# Nanobody edits against a PTS EIIB type-2 domain-containing protein

The target is a PTS EIIB type-2 domain-containing protein from Actinomycetes.

Target sequence: MIQIATVCGMGLGTSMMLANQVRAMCEDAGIAAKVQPVDLGSFKSQPSDIVVTTTAMAKNVEGTKAVVVLIDNLIDKNEVKTKVMAAVDEFNNR

Starting nanobody, numbered sequentially along its chain: QWQLVESGGGLVQAGGSLRLSCTASGFTFSSASNGWYRQTAGNEREWVAFITRSGRTFYADSVKGRFTISRDNAKNTVYLQMNSLKPEDTAVYYCATFVREGNILTDYWGQGTPVTVSS

The two are predicted to dock like this:
Amino acid sequence: MIQIATVCGMGLGTSMMLANQVRAMCEDAGIAAKVQPVDLGSFKSQPSDIVVTTTAMAKNVEGTKAVVVLIDNLIDKNEVKTKVMAAVDEFNNR
Amino acid sequence: QWQLVESGGGLVQAGGSLRLSCTASGFTFSSASNGWYRQTAGNEREWVAFITRSGRTFYADSVKGRFTISRDNAKNTVYLQMNSLKPEDTAVYYCATFVREGNILTDYWGQGTPVTVSS
């Protein structure tokens, strides 16, 4: 089961909204994934397969072995959907 | 440097068809996922269709059954076959490529090709 972390620096609500969007996308695409919002303080102790975060947070997730997805506009559901689909495909075909 | 170039846009009557092409130079699509997006004046760019590196396809609800994305890796070209066109499909259409560079999934974009669907 793919482990997907959503990481945002500004409160849990944004992380959770992003996690809900990613979870819905995975369900629609038939992808078995566990999607969890993760705060930055917990990120390095909770390894994941894919990290979905913002462009502003890119340096804060450096050094991970996960596939990193950077979102420019968090309210753009189509950006989130297409980038996560590409990342899942990258992970499954590694 | 590599580039993405879209072509095939133009003016078409409602109910008609167009086939868009997106050709890469300096990069191969066999290692990338590809998408088509469109933008109308004053609005955010919206997703239309997506094809994964492994060849799975996905479509926005508004175009399902009318549009088909495909890819020819030998020609480094992604296609969007647009059938049963509606005036609402009028937009500038952009091709995008998503490729893994290190651990980061990086997106690259073409310049766009305009499509006008008249009633």
């Amino acid at each position: 089961m793919i482990q997907i972390a959503t990481v945002c620096g500004m409160g849990l609500g944004t992380s959770m909204m992003l996690a809900n969007q990613v979870r819905a996308m995975c369900e629609d695409a038939g992808i078995a994934a566990k999607v969890q919002p993760v705060d930055l303080g917990s990120f390095k102790s909770q390894p994941s397969d894919i990290v979905v975060t913002t462009t502003a947070m890119a340096k804060n997730v450096e050094g991970t072995k996960a596939v990193v997805v950077l979102i420019d506009n968090l309210i753009d559901k189509n950006e989130v959907k297409t980038k996560v689909m590409a990342a899942v495909d990258e992970f499954n075909n590694r | 440097q590599w580039q993405l170039v879209e072509s095939g846009g133009g003016l078409v009557q409602a109910g008609g068809s167009l086939r868009l092409s997106c050709t890469a130079s300096g990069f191969t699509f066999s290692s990338a996922s590809n998408g088509w997006y469109r933008q109308t004046a004053g609005n955010e760019r919206e997703w239309v269709a997506f094809i994964t590196r492994s060849g799975r396809t996905f479509y926005a609800d508004s175009v399902k059954g009318r549009f088909t994305i495909s890819r020819d890796n030998a020609k480094n070209t992604v296609y969007l076959q647009m059938n049963s066109l509606k005036p609402e499909d009028t937009a500038v259409y952009y091709c995008a490529t998503f490729v893994r560079e290190g651990n980061i999934l990086t997106d690259y974009w073409g310049q766009g090709t305009p499509v006008t669907v008249s009633s």

Every structure and binding outcome here is predicted by computation, and none is measured.

## The CDR2 and CDR3 loops

Q: What happens with glutamate in place of the binder's Ser54 and leucine in place of Phe58, both in CDR2?

A: Predicted binding is about the same, so the starting design remains the current lead. Position 54 trades hydrogen bonds to target Asp89 for contact with target Asn93. Phe58 lies against target Ala29 and Met85, whereas leucine only grazes Met85. New CDR3 contacts may offset these losses.

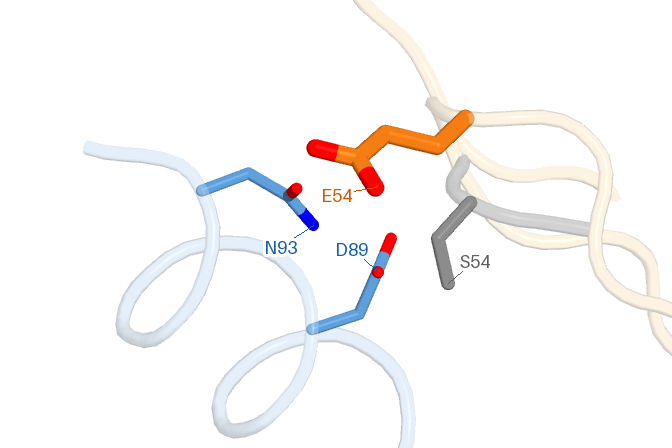
Glutamate in place of Ser54, with the old side chain gray, the new one orange, and target Asp89 and Asn93 blue. These views use one predicted model apiece and draw its polar contacts as dashes; the text counts only contacts that most of the models share.

Q: How does asparagine fare in place of Ile104, in CDR3?

A: It is computed to be unfavorable and is dropped. Both side chains only brush target Val68 and Leu70, so the contacts do not explain the loss. A polar amide may suit those hydrophobic neighbors poorly.

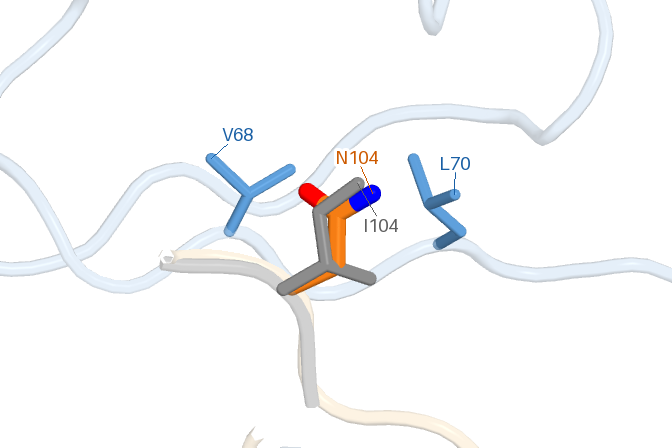
Asparagine in place of Ile104, with target Val68 and Leu70.

Q: What does asparagine do in place of Phe58, in CDR2?

A: The edit is computed to be neutral and is not kept. The ring's packing against target Ala29 and Met85 dwindles to a light touch on Ala29, suggesting that an aromatic is dispensable here.

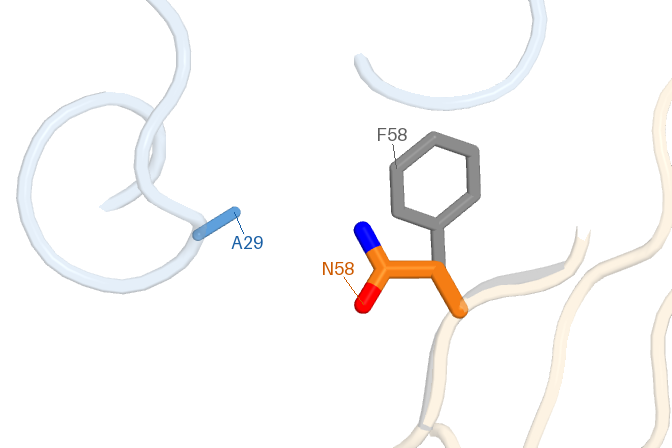
Asparagine in place of Phe58 near target Ala29, with the old binder overlaid on the new pose.

Q: What follows from isoleucine in place of Leu105, in CDR3?

A: It is predicted to boost binding, and this mutant becomes the current lead. The residue keeps its backbone hydrogen bond to target Val68 and its packing against Ala86 and Ala87, while exchanging target Lys83 for Val67. Branching nearer the backbone may fit this hydrophobic patch better. Binder Ile104 also settles against target Val68, and binder Asp107 against Lys83.

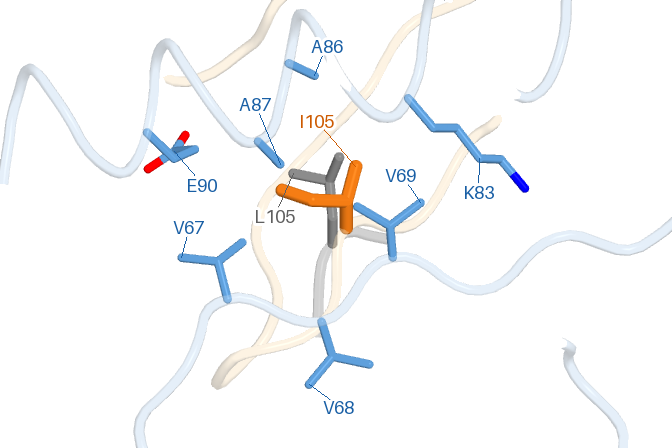
Isoleucine in place of Leu105, with target Val67, Val68, Lys83, Ala86 and Ala87.

## The target helix around Glu90

Q: What is the effect of asparagine in place of Arg100, in CDR3?

A: Predicted binding hardly moves, and the current lead stands. Asparagine keeps arginine's contact with target Glu90 and adds a hydrogen bond to it. Elsewhere, binder Thr52 and Ser54 lose hydrogen bonds to target Asp89, which may cancel any gain.

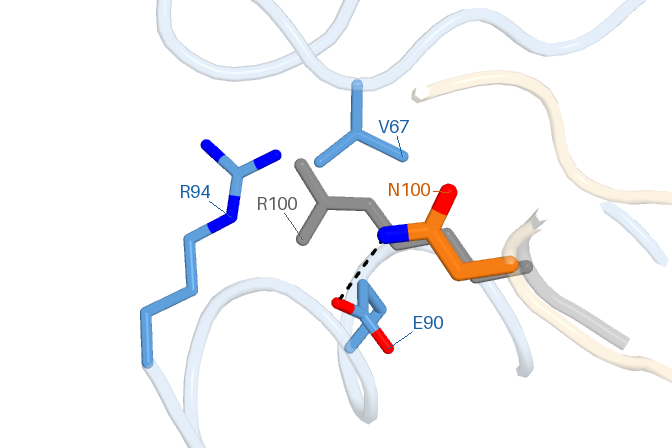
Asparagine in place of Arg100, with target Val67, Glu90 and Arg94.

Q: How does the binder fare with histidine in place of Phe50, in CDR2, and glutamate in place of Arg100?

A: The pair is predicted to diminish binding sharply, and neither edit is kept. Histidine retains the old ring's contacts with target Thr82 and Met85 but loses Ala86. Glutamate forms a salt bridge with target Arg94, yet brings a negative charge close to target Glu90. Charge repulsion and poorer hydrophobic packing are both plausible causes, and this mutant cannot separate them.

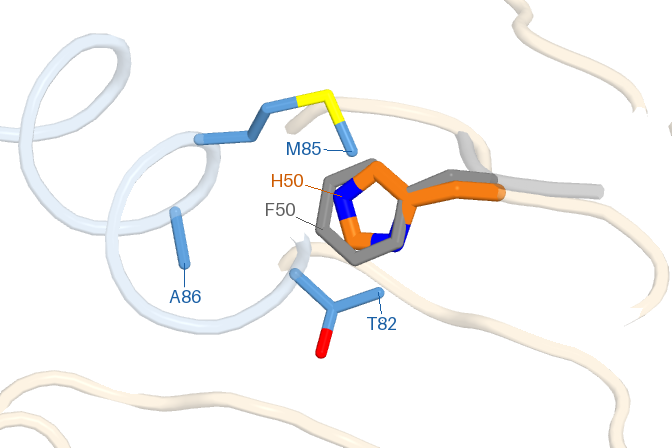
Histidine in place of Phe50, with target Thr82, Met85 and Ala86.

## Between the target's strand and helix

Q: What happens with tyrosine in place of the binder's Ile105?

A: The edit is computed to be unfavorable, so isoleucine stays. Tyrosine preserves the old contacts and adds hydrogen bonds to target Glu90 and the Ala86 backbone. However, binder Tyr37 loses its packing against target Thr82, and binder Phe50 against Met85. The bulky ring may gain local contacts by disturbing the fit elsewhere.

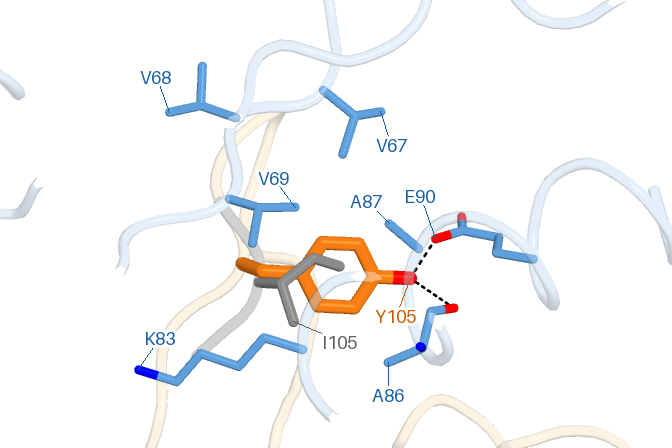
Tyrosine in place of Ile105, with target Val67, Ala86, Ala87 and Glu90.

Q: What about valine in place of the binder's Ile105?

A: Valine is predicted to diminish binding and is set aside. It holds the backbone bond to target Val68 and the contact with Ala87, but loses Val67 and Ala86. One carbon shorter, it seems to underfill the patch in this design.

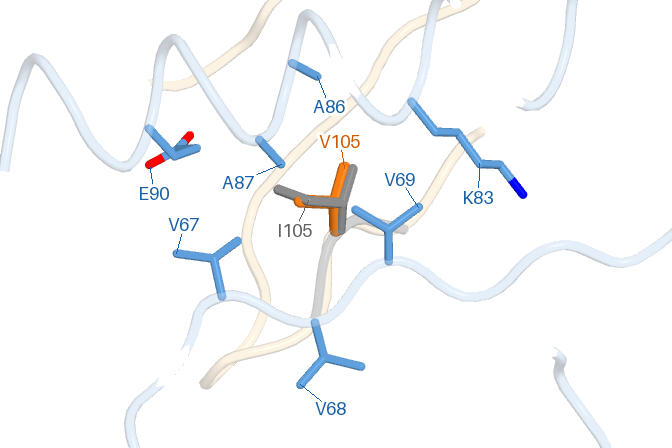
Valine in place of Ile105, with target Val67, Val68, Ala86 and Ala87.

## The helix face from Thr82 to Glu90

Q: What does serine do in place of Thr52, in CDR2?

A: It is computed to be unfavorable, and threonine is retained. Both residues touch and hydrogen-bond to target Asp89. With serine, though, binder Ser54 loses its bonds to Asp89 and binder Phe50 leaves target Thr82. Threonine's methyl group may help position the loop.

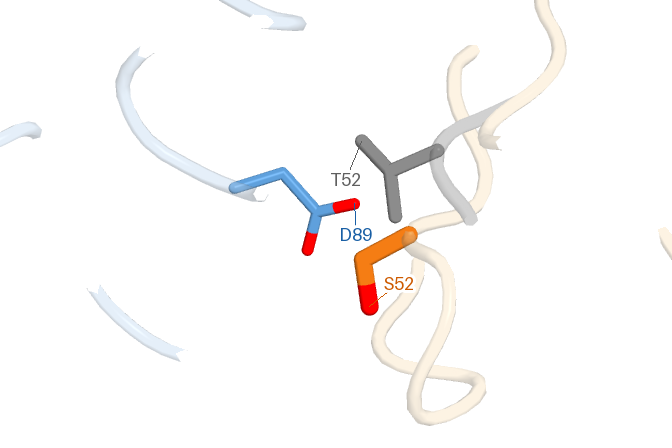
Serine in place of Thr52, with target Asp89.

Q: How does tyrosine fare in place of Phe98, in CDR3?

A: This edit is computed to be favorable and joins the current lead. The ring still rests against target Thr82, Lys83 and Ala86, and now there is a hydrogen bond to Thr82. Adding a polar partner without sacrificing that packing probably explains the gain, even though binder Thr52 loses its bond to target Asp89.

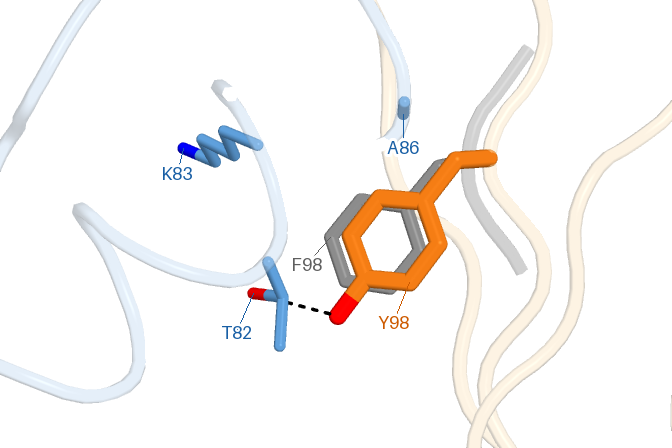
Tyrosine in place of Phe98, with target Thr82, Lys83 and Ala86.

Q: What follows from asparagine in place of the binder's Phe58 together with alanine in place of Arg100?

A: Together they are predicted to boost binding, and both are carried forward. Asn58 keeps contact with target Met85 but not Ala29, while Ala100 still touches target Glu90. Binder Arg53 gains a salt bridge to target Asp89 and contact with Asn93, so smaller side chains may let the loops settle differently. Asn58 alone is neutral in the starting design, but neither edit is isolated here, so the credit belongs to the pair.

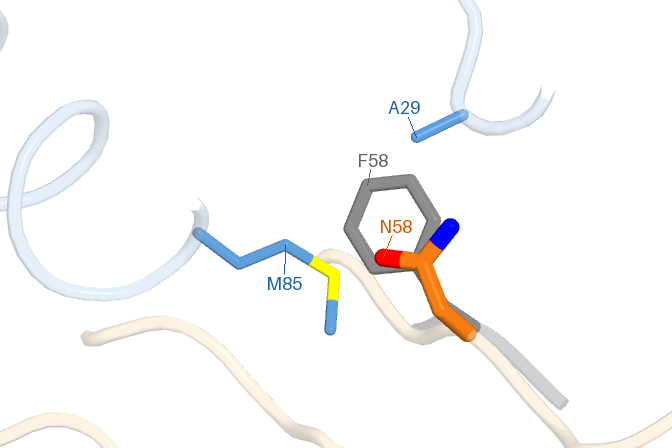
Asparagine in place of Phe58, with target Ala29 and Met85.

## Target Lys83 and the backbone near Gly30

Q: What is the effect of threonine in place of Asp107, in CDR3?

A: Computed binding is essentially unchanged, and aspartate stays. The salt bridge to target Lys83 gives way to a glancing contact, while binder Asn58 gains a hydrogen bond to target Lys81. The bridge appears either modest in value or replaceable.

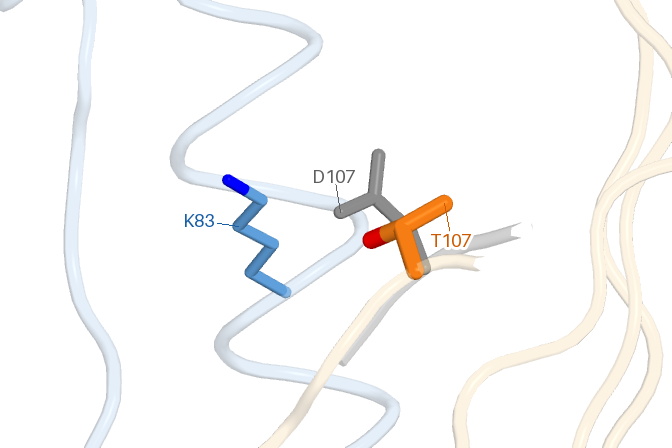
Threonine in place of Asp107, with target Lys83.

Q: What happens with lysine in place of Arg56, in CDR2?

A: The swap is predicted to be neutral and is not adopted. Arginine hydrogen-bonds to the backbone of target Ala29 and Gly30, whereas lysine finds no lasting partner. Those bonds therefore seem inessential, at least while the positive charge remains.

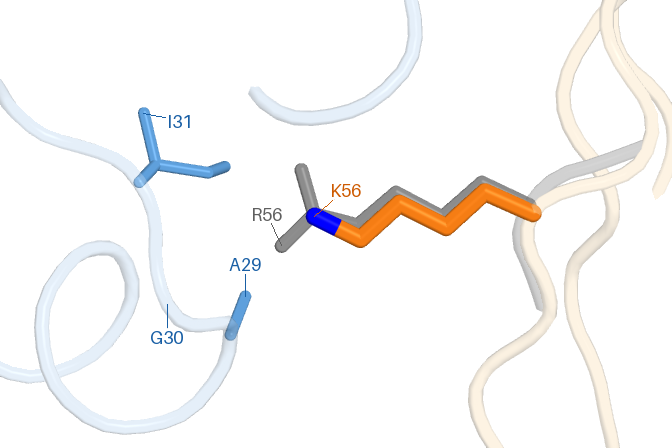
Lysine in place of Arg56, with target Ala29, Gly30 and Ile31.

## CDR3 beside target Val67 and Glu90

Q: What does histidine do in place of the binder's Ala100?

A: It is computed to be strongly unfavorable and is discarded. Alanine sits against target Glu90, but the mutant cannot be placed reliably on the target, leaving no contacts to interpret. Crowding by the rigid ring is only a guess.

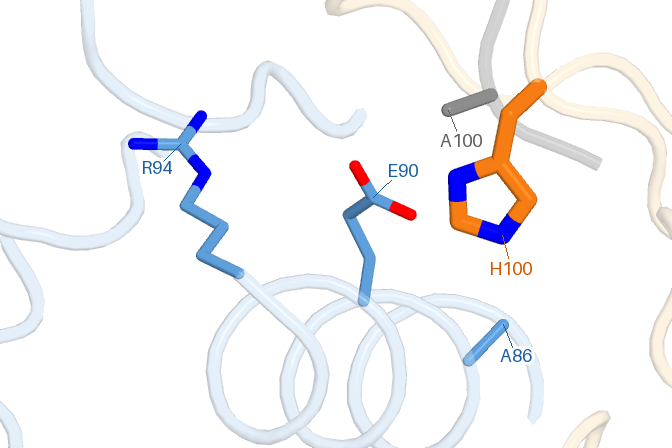
Histidine in place of Ala100, with target Ala86, Glu90 and Arg94.

Q: How does valine fare in place of Ile105, now that the binder carries Asn58, Tyr98 and Ala100?

A: Predicted binding stays about level, and the current lead keeps isoleucine. Valine loses target Val67 and Glu90 but holds Ala86, Ala87 and the backbone bond to Val68. Retaining Ala86, which the earlier valine mutant loses, may explain the tolerance. An edit's effect can depend on the rest of the binder.

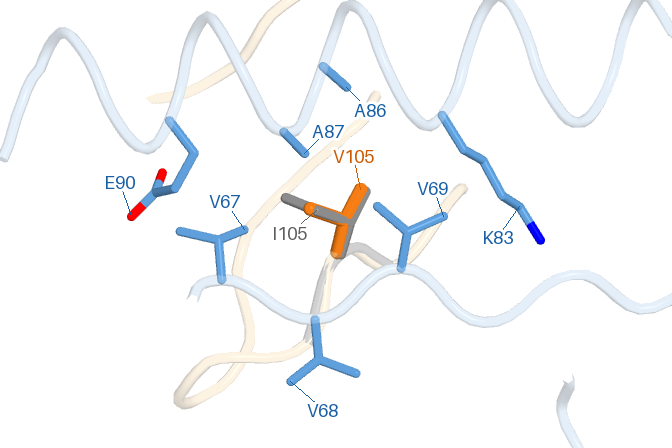
Valine in place of Ile105, with target Val67, Ala86, Ala87 and Glu90.

Q: What about glutamine in place of the binder's Ala100?

A: Glutamine is predicted to diminish binding, so alanine remains. Both touch target Glu90, but binder Arg53 now loses its salt bridge to target Asp89 and its contact with Asn93, and binder Trp47 leaves target Met85. Although binder Ser54 regains bonds to Asp89, the longer side chain may impose a poorer overall fit.

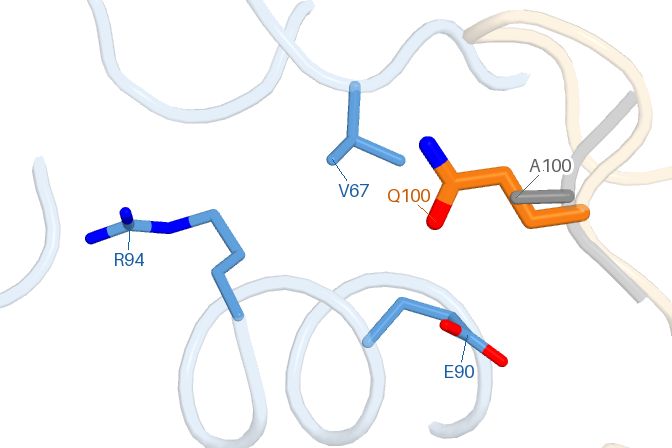
Glutamine in place of Ala100, with target Val67, Glu90 and Arg94.

## CDR2 beside target Ala29

Q: What follows from phenylalanine in place of the binder's Arg56?

A: The edit is computed to be unfavorable and is not kept. The hydrogen bonds to target Ala29 and Gly30 vanish, and the ring makes no stable contact. Lysine loses the same bonds without penalty, so the cost may come from replacing a flexible, charged residue with an unpartnered hydrophobic one.

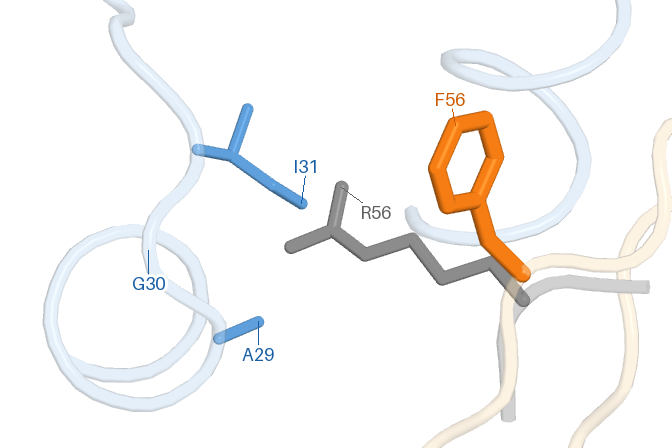
Phenylalanine in place of Arg56, with target Ala29, Gly30 and Ile31.

## The whole interface

The best design carries Asn58, Tyr98, Ala100 and Ile105, and is predicted to bind far better than the start.

Its sequence: QWQLVESGGGLVQAGGSLRLSCTASGFTFSSASNGWYRQTAGNEREWVAFITRSGRTNYADSVKGRFTISRDNAKNTVYLQMNSLKPEDTAVYYCATYVAEGNIITDYWGQGTPVTVSS

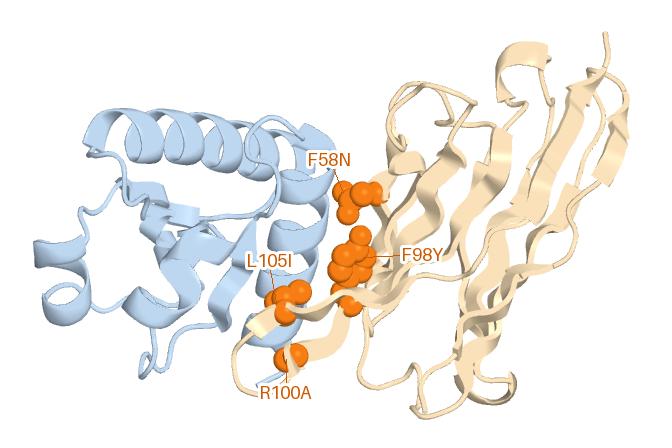
The final complex, with the target pale blue, the binder pale orange and side chains that differ from the start as orange spheres.

The predictions favor a binder that covers the target helix from Asn78 to Asn93 while CDR3 pairs with the backbone of target Val68. Beside that strand they favor hydrophobic residues at binder positions 104 and 105, with isoleucine serving well at both. Along the helix, the modelled interface rests on the binder's aromatic Tyr37, Trp47, Phe50 and Tyr98, with both tyrosines hydrogen-bonding to target Thr82. Binder Thr52 touches target Asp89, and binder Arg53 pairs its charge with Asp89 and Glu90.

Alanine at binder position 100 is favored in combination with asparagine at 58. Position 56 accepts arginine or lysine, and 107 can do without its salt bridge. The predictions argue against asparagine at 104, tyrosine at 105, serine at 52, phenylalanine at 56, histidine or glutamine at 100, and histidine at 50 combined with glutamate at 100.